The binder covers a mostly helical patch on CmtR, a cadmium- and lead-sensing transcriptional regulator from Flaviflexus huanghaiensis. Leucines, threonines, a valine and a phenylalanine offer nonpolar surface there, alongside polar and charged residues that include two aspartates, an asparagine and an arginine.

Target sequence: MDVSRGAATRQLDVMRRLGRAMADSTRSQILLTLLDGPAYPSDLANTFGLTRPNVSNHLACLRDCGIVTAVAEGRHTRYEIADSHLANALRTLVTITLAVDESAPCLDPDCAVTGCDGGAS

The starting binder is a 114-residue nanobody: QVQLVESGGGLVQAEGSLRLSCLVSGDVPRLYILGWYRQAPGKQREFVARILTSYNIEYADSVRGRFTISKDNSKKTLYLQMGSLQPEDTAVYYCRLEGKDSYWGQGTQVTVSS

Co-folded model of the target and the binder:
């Protein structure tokens, strides 16, 4: 395989991983929180009224997709966005206003598009 | 044991502006949602705006575009910049810290005259 084909495949993987991660509303809330700085699972759980295991599962999905990094701090773990370019891109993304037809099927919860294990949470 | 103290209320003419502040003190969590609520005479308390981070902000439809919520974590202060004020915005405005437990301030009166 030549290098240019490997780069295109890698770019597609990045897009797919980001799409899966952001499709879940809880993971999106966590990502938006991390844009303002690192956070702890206990604080995320308390703030959003979620269980600690639920938050940990979402953070694990984000970590396994390469989107966040876990940093050990003794018996505590701090999470942060893994890459500053990703953080900057997300900051730009959140400034977008989508022109949405509220009657369109895309807003249908039965739409065939699925998130990264988010539906099972 | 979180304490919230609102300030900045007052009397203002229609189409005018006010800036409310809420100082947060005590055993404040590392991550917390702050919000503004208001209660007009004879009405139920209603949501105005809330903020977790600059990327996690929500407004009630009745104030979107006219009010701006912000917070300063270093000063532990919540702000509400209110513009294009109308008589219908007349109320006592309350600061709230949201989470597993909920804390409220005593409120500050905003009166908008026509």
């Amino acid at each position: 395989m030549d290098v240019s084909r490997g780069a295109a495949t890698r770019q597609l993987d990045v897009m797919r991983r980001l799409g899966r991660a952001m499709a879940d509303s809880t993971r999106s809330q966590i990502l938006l929180t991390l844009l303002d700085g690192p956070a702890y699972p206990s604080d995320l759980a308390n703030t959003f009224g979620l269980t600690r295991p639920n938050v940990s599962n979402h953070l694990a999905c984000l970590r396994d997709c390469g989107i966040v990094t876990a940093v050990a701090e003794g018996r505590h773990t701090r999470y942060e966005i893994a890459d500053s370019h990703l953080a900057n891109a997300l900051r730009t993304l959140v400034t977008i206003t989508l022109a949405v037809d509220e009657s369109a099927p895309c807003l249908d919860p039965d739409c065939a598009v699925t998130g990264c294990d988010g539906g099972a949470s | 044991q979180v304490q919230l103290v609102e300030s900045g209320g007052g009397l203002v003419q229609a189409e005018g502006s006010l800036r409310l502040s809420c100082l947060v003190s005590g055993d404040v969590p590392r991550l917390y949602i702050l919000g503004w609520y208001r209660q007009a005479p004879g009405k139920q308390r209603e949501f105005v705006a809330r903020i977790l981070t600059s990327y996690n902000i929500e407004y009630a439809d009745s104030v979107r575009g006219r009010f701006t919520i912000s917070k300063d974590n270093s000063k532990k202060t919540l702000y509400l910049q209110m513009g294009s004020l109308q008589p219908e915005d007349t109320a006592v405005y309350y600061c709230r810290l949201e989470g597993k437990d909920s804390y409220w301030g005593q409120g500050t009166q905003v009166t908008v005259s026509s």

In the binder's CDR1 loop, R30 forms a salt bridge with target D43, while L31 and I33 rest against target T47. Its CDR2 loop meets the target through L52, T53, Y55 and N56. All structures and binding effects here are model predictions, and experiments could show otherwise. Each design is made from, and compared with, the best one so far, called the parent.

## Design 1: Y55->D

Binder Y55 lies against target L32, L35, R91 and V94 and hydrogen-bonds to R91. After Y55->D, the binder is predicted to bind far more loosely. No reliable bound structure emerges, but a short, charged aspartate is probably a poor substitute for a ring that covers nonpolar side chains.

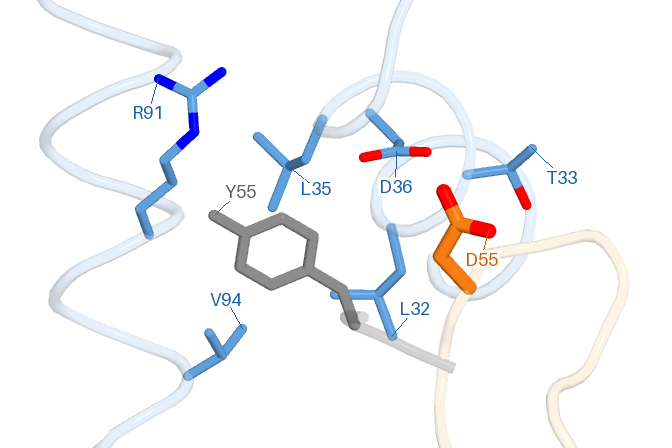
Y55->D is overlaid on the parent's pose, with the old side chain gray, the new one orange and target residues, including L32, L35, R91 and V94, blue. Dashes in these pictures mark polar contacts in a single prediction; only those that persist from model to model count as bonds in the text.

## Design 2: Y32->N/Y55->D

The same aspartate now comes with a change to binder Y32, which only grazes target T47. Predicted binding under Y32->N/Y55->D is severely impaired. The binder again has no dependable placement. Losing Y55 could account for this alone, so the asparagine's own effect remains unknown.

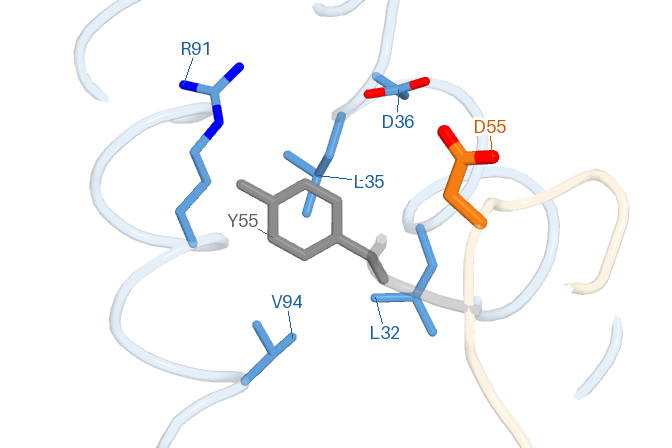
The Y55->D change of this pair is laid onto the parent's pose near target L32, L35, R91 and V94.

## Design 3: T53->I

Binder T53 touches target T33 and D36. T53->I is computed to be highly unfavorable for binding. The complex is too uncertain to read contacts from, though trading a hydroxyl for extra hydrocarbon plausibly suits the charged target D36 poorly.

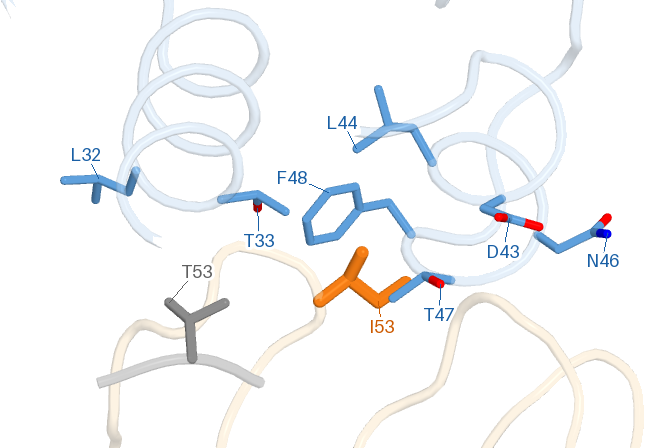
T53->I is superimposed on the parent's pose, with target L32, T33, T47 and F48 among the residues drawn.

## Design 4: T53->N

The same threonine, beside target T33 and D36, becomes asparagine. All told, the T53->N variant is predicted to bind the target more strongly. N53 stays against target D36 and gains a hydrogen bond to the backbone of target L32. It gives up target T33, and binder L52 loses touch with target T47. The amide probably reaches a backbone partner that threonine cannot, and this design becomes the parent.

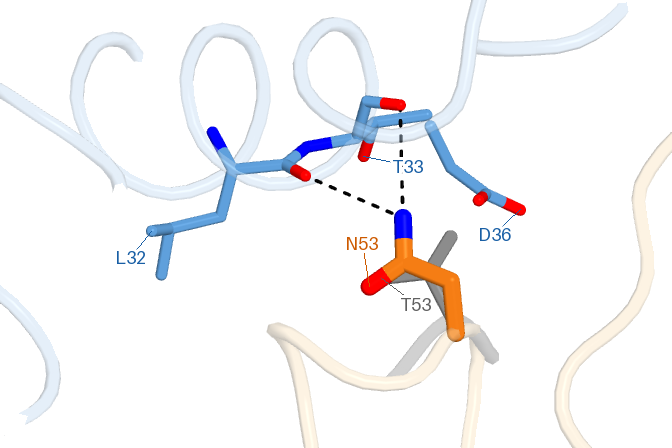
T53->N is shown with target L32, T33 and D36.

## Design 5: Y55->V

Binder Y55 still covers target L32, L35 and V94 and hydrogen-bonds to target R91. The binder with Y55->V is expected to underperform the parent. Valine keeps the nonpolar contacts but no longer reaches R91, which suggests that it has suitable chemistry for the patch and too little size.

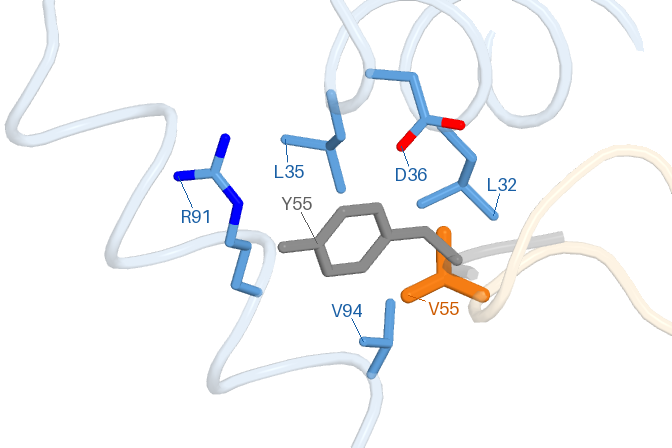
Y55->V appears beside target L32, L35, R91 and V94.

## Design 6: L31->F

Binder L31 nestles among target T33, D43, L44 and T47, with a backbone hydrogen bond to T47. In the model, L31->F renders the binder less sticky toward the target. The ring touches target A39 instead of L44, and binder R30 stops resting against target Y40 and D43. New hydrogen bonds, from R30 to the backbone of target P38 and from binder N53 to target D36, do not make up the difference. The ring seems to fit leucine's niche poorly.

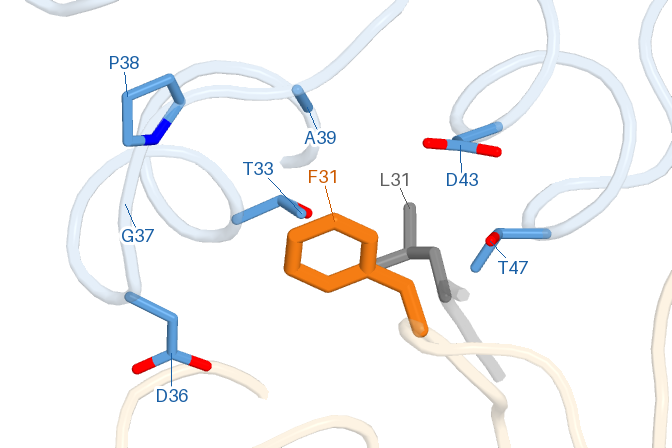
L31->F is drawn with target T33, A39, D43 and T47.

## Design 7: N53->W

Binder N53 contacts target D36 and hydrogen-bonds to the backbone of target L32. After N53->W, modelled binding is much looser. No trustworthy arrangement of the complex results. Together with the isoleucine design, this suggests that the position suits a compact, polar side chain.

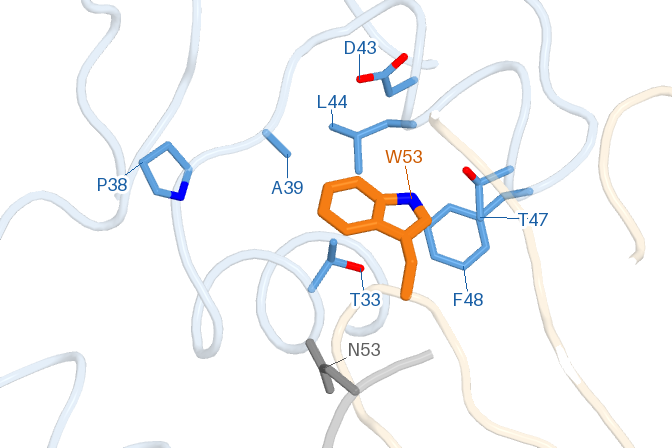
N53->W is overlaid on the parent's pose, with target T33, D43, L44 and F48 among those shown.

## Design 8: Y55->R

Arginine replaces the binder tyrosine that spans target L32, L35, R91 and V94. Computed binding under Y55->R is greatly impaired. The new contacts are uncertain, but a positive charge would plausibly be unwelcome on nonpolar surface next to target R91. Both charges tried here cost more than valine does.

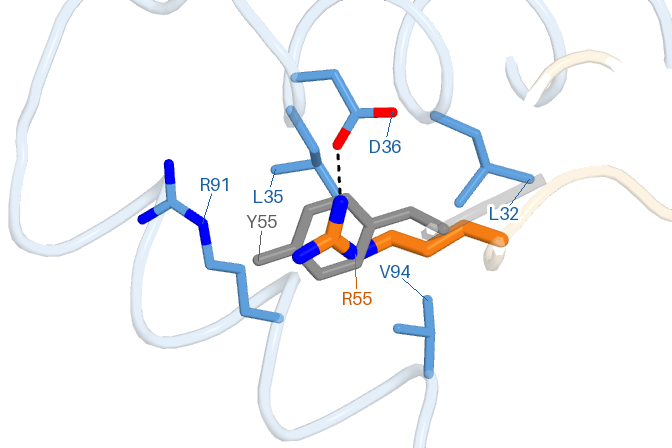
Y55->R is shown near target L32, L35, R91 and V94.

## Design 9: K100->R

Binder K100, in CDR3, meets target N46 through a hydrogen bond between their backbones. K100->R is predicted to be about neutral for binding. Arginine keeps that bond, lies against N46, and adds hydrogen bonds to N46 and the backbone of target L50. The cost of ordering a flexible side chain and stripping away its water may cancel these gains. The parent keeps its lysine.

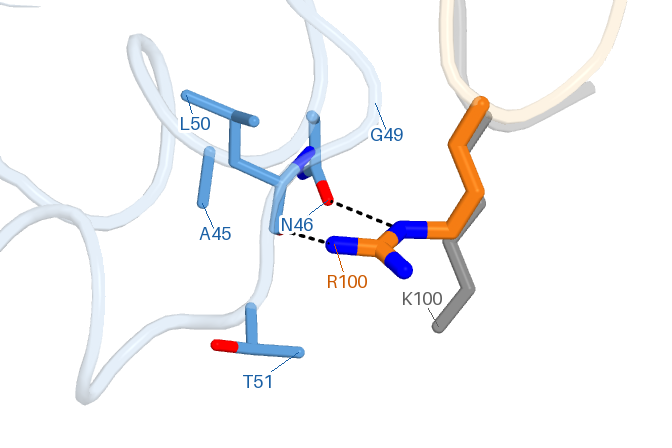
K100->R appears with target N46, L50 and their neighbors.

## Design 10: I33->W/K100->Y

Binder I33 touches target T47 and F48, while binder K100 has its backbone bond to target N46. All told, the I33->W/K100->Y variant is expected to bind more strongly, and it becomes the parent.

W33 keeps both neighbors and adds a hydrogen bond to the backbone of target T47, something an indole can do and an isoleucine side chain cannot. Y100 lies against target N46 and hydrogen-bonds to target D43 and the backbone of target S42. Elsewhere, the backbone of binder G99 bonds to target N46, and binder L52 regains target T47. Binder L31 and Y55 lose their hydrogen bonds, and binder R30 no longer presses against target D43. Both new rings pair broad contact with a polar group, which may explain the gain, but neither can be credited alone.

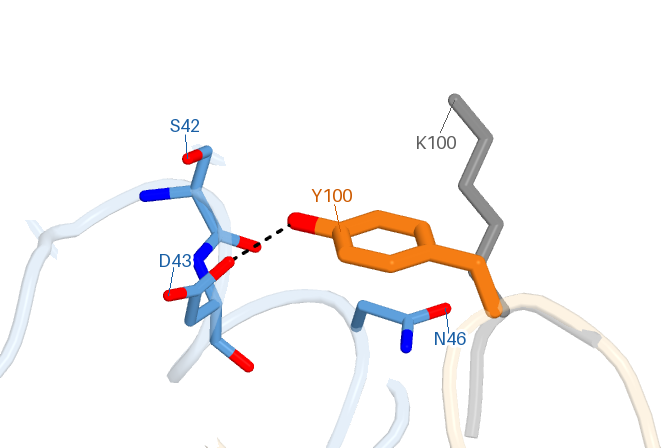
K100->Y is shown with target S42, D43 and N46, the old binder laid onto the new pose.

## Design 11: Y55->L

In this parent, binder Y55 rests on target L32, L35 and V94. The binder with Y55->L falls short of the parent in predicted binding. Leucine touches the same residues, while binder N53 loses its bond to target L32 and binder R30 settles back against target D43. These contacts do not clearly explain the decline; the flat ring may simply cover the patch better.

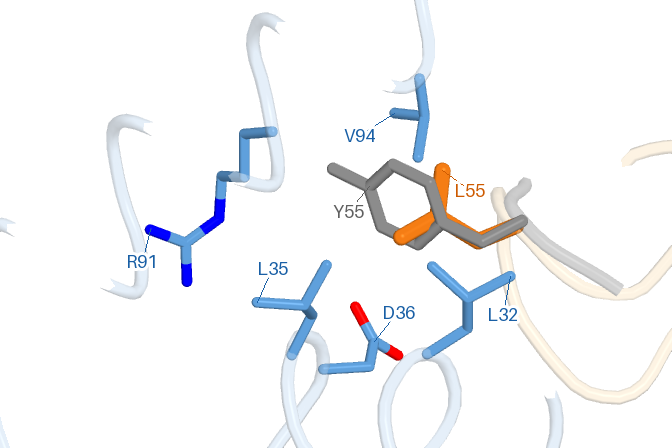
Y55->L is drawn beside target L32, L35, R91 and V94.

## Design 12: G99->S

Binder G99 hydrogen-bonds through its backbone to target N46. As modelled, G99->S leaves the binder about as sticky as before. Serine makes the same bond, which needs no particular side chain. Binder N56 gains a hydrogen bond to target Q29, perhaps offsetting the loss of binder L52's contact with target T33 and binder N53's bond to target L32. The change is not carried forward.

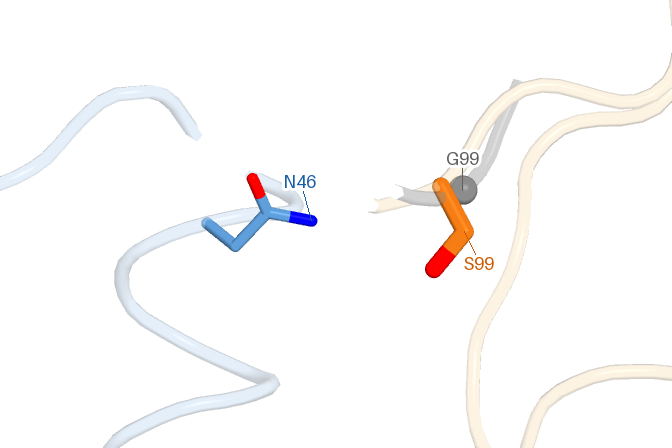
G99->S is shown next to target N46.

## Design 13: L52->Y

Binder L52 sits among target T33, T47 and F48. After L52->Y, the binder is expected to bind far more loosely. Its position on the target becomes uncertain, possibly because tyrosine is too long and rigid for a space that leucine fills well.

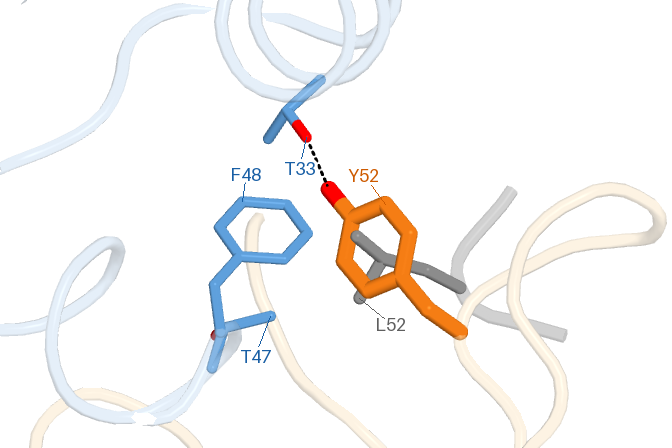
L52->Y appears with target T33, T47 and F48.

## Design 14: L52->S

The same leucine, against target T33, T47 and F48, becomes serine. Predicted binding under L52->S is sharply impaired, and no credible complex emerges. A small, polar residue probably leaves the threonine methyls and the phenylalanine ring uncovered. Taken with tyrosine, it points to a need for both leucine's size and its nonpolar character.

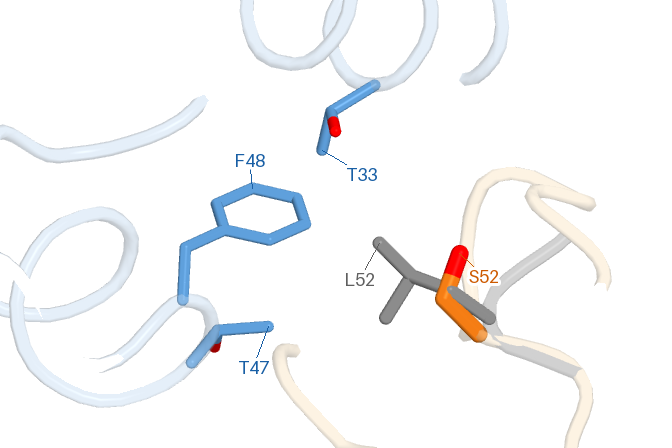
L52->S is laid onto the parent's pose beside target T33, T47 and F48.

## Design 15: N56->L

Binder N56 only brushes target Q29, L32, T33 and F48. The binder with N56->L is predicted to outbind the parent. Leucine makes close contact with all of those residues. It is similar in size to asparagine, so the gain likely comes from putting hydrocarbon against largely nonpolar surface where an amide contributes little. This design becomes the parent.

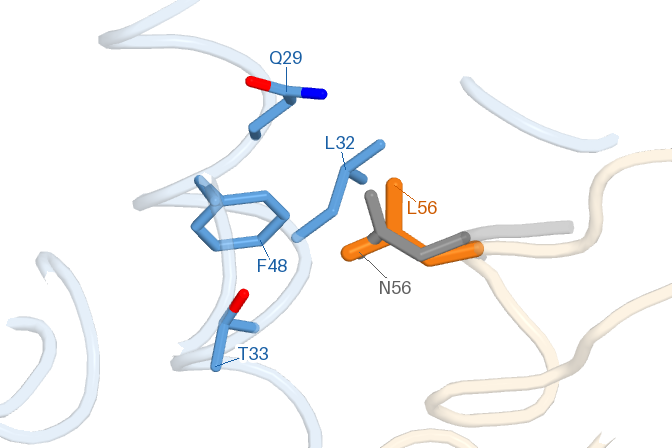
N56->L is shown with target Q29, L32, T33 and F48.

## Design 16: L31->W

Binder L31 still contacts target T33, D43, L44 and T47. In the prediction, L31->W makes the binder far less sticky. Tryptophan trades target L44 and T47 for D36 and A39. Binder R30 loses its salt bridge to target D43, binder L56 leaves target T33, and binder Y100 loses its bond to target S42. As with phenylalanine, a bulky ring appears to miss the niche and unsettle its neighbors.

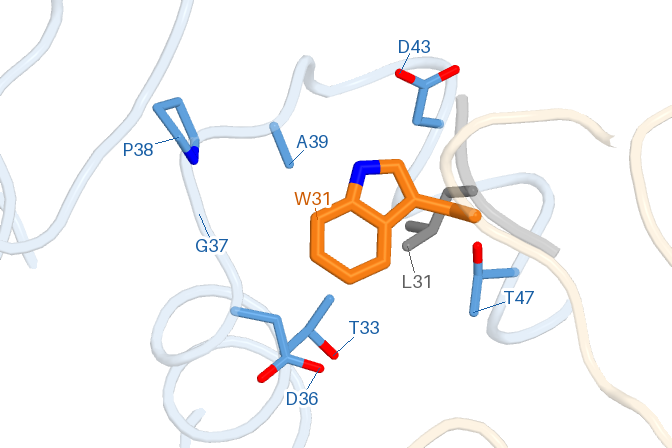
L31->W is drawn among target T33, D36, A39, D43 and T47.

## Design 17: L52->G/L56->A

Binder L52 and L56 share target T33 and F48, with the former also touching target T47 and the latter target Q29 and L32. L52->G/L56->A is computed to be strongly unfavorable for binding. The model cannot place the binder reliably. Removing so much hydrocarbon probably hollows out the interface, though the two changes' shares cannot be separated.

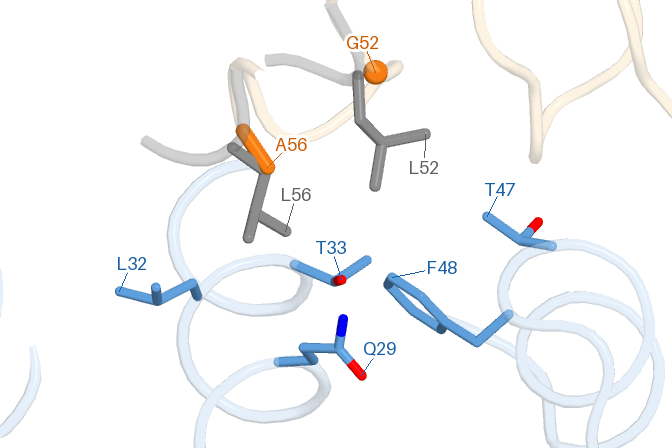
L52->G/L56->A is overlaid on the parent's pose with target Q29, L32, T33, T47 and F48.

## Design 18: W33->K/Y100->K

Binder W33 engages target T47 and F48, and binder Y100 engages target S42, D43 and N46. All told, the W33->K/Y100->K variant is predicted to bind more weakly. K33 merely touches T47, and K100 has only its backbone bond to N46. Binder L31 recovers its bond to target T47, but binder L56 loses target T33 and F48, and binder G99 loses its bond to target N46. Flexible lysines apparently cannot replace what the two rings jointly supply.

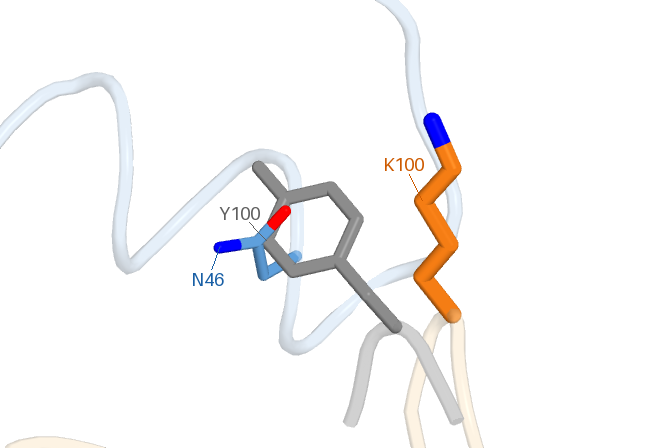
Y100->K is shown beside target N46, the old binder laid onto the new pose.

## The resulting binder

The best design is design 15, which carries I33->W/T53->N/N56->L/K100->Y. Its complex is modelled with confidence, and its predicted binding is far better than that of the starting nanobody.

Final sequence: QVQLVESGGGLVQAEGSLRLSCLVSGDVPRLYWLGWYRQAPGKQREFVARILNSYLIEYADSVRGRFTISKDNSKKTLYLQMGSLQPEDTAVYYCRLEGYDSYWGQGTQVTVSS

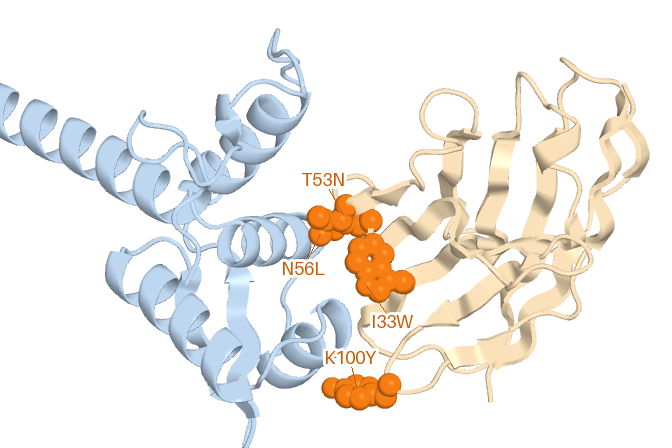
The whole final complex is shown with the target pale blue, the binder pale orange and the side chains that differ from the start as orange spheres.

The predictions favor a nonpolar core of binder leucines at 31, 52 and 56, which together cover target L32, T33, L44, T47 and F48. Beside it, tyrosine at binder position 55 suits target L32, L35 and V94 better than valine or leucine does. Around this core, they favor a compact amide at binder 53, near target D36 and the L32 backbone, and the pair of binder W33 and Y100, whose rings combine surface contact with hydrogen bonds to the target's backbone. Binder R30 supplies a salt bridge to target D43, although no design tests its importance.

On the binder, the predictions argue against aromatic bulk at 31 or 52, a small residue at 52, larger nonpolar side chains at 53 and either charge at 55. Extra hydrogen bonds alone do not ensure a gain, so the favored binder is one that adds them while keeping its nonpolar core closely fitted.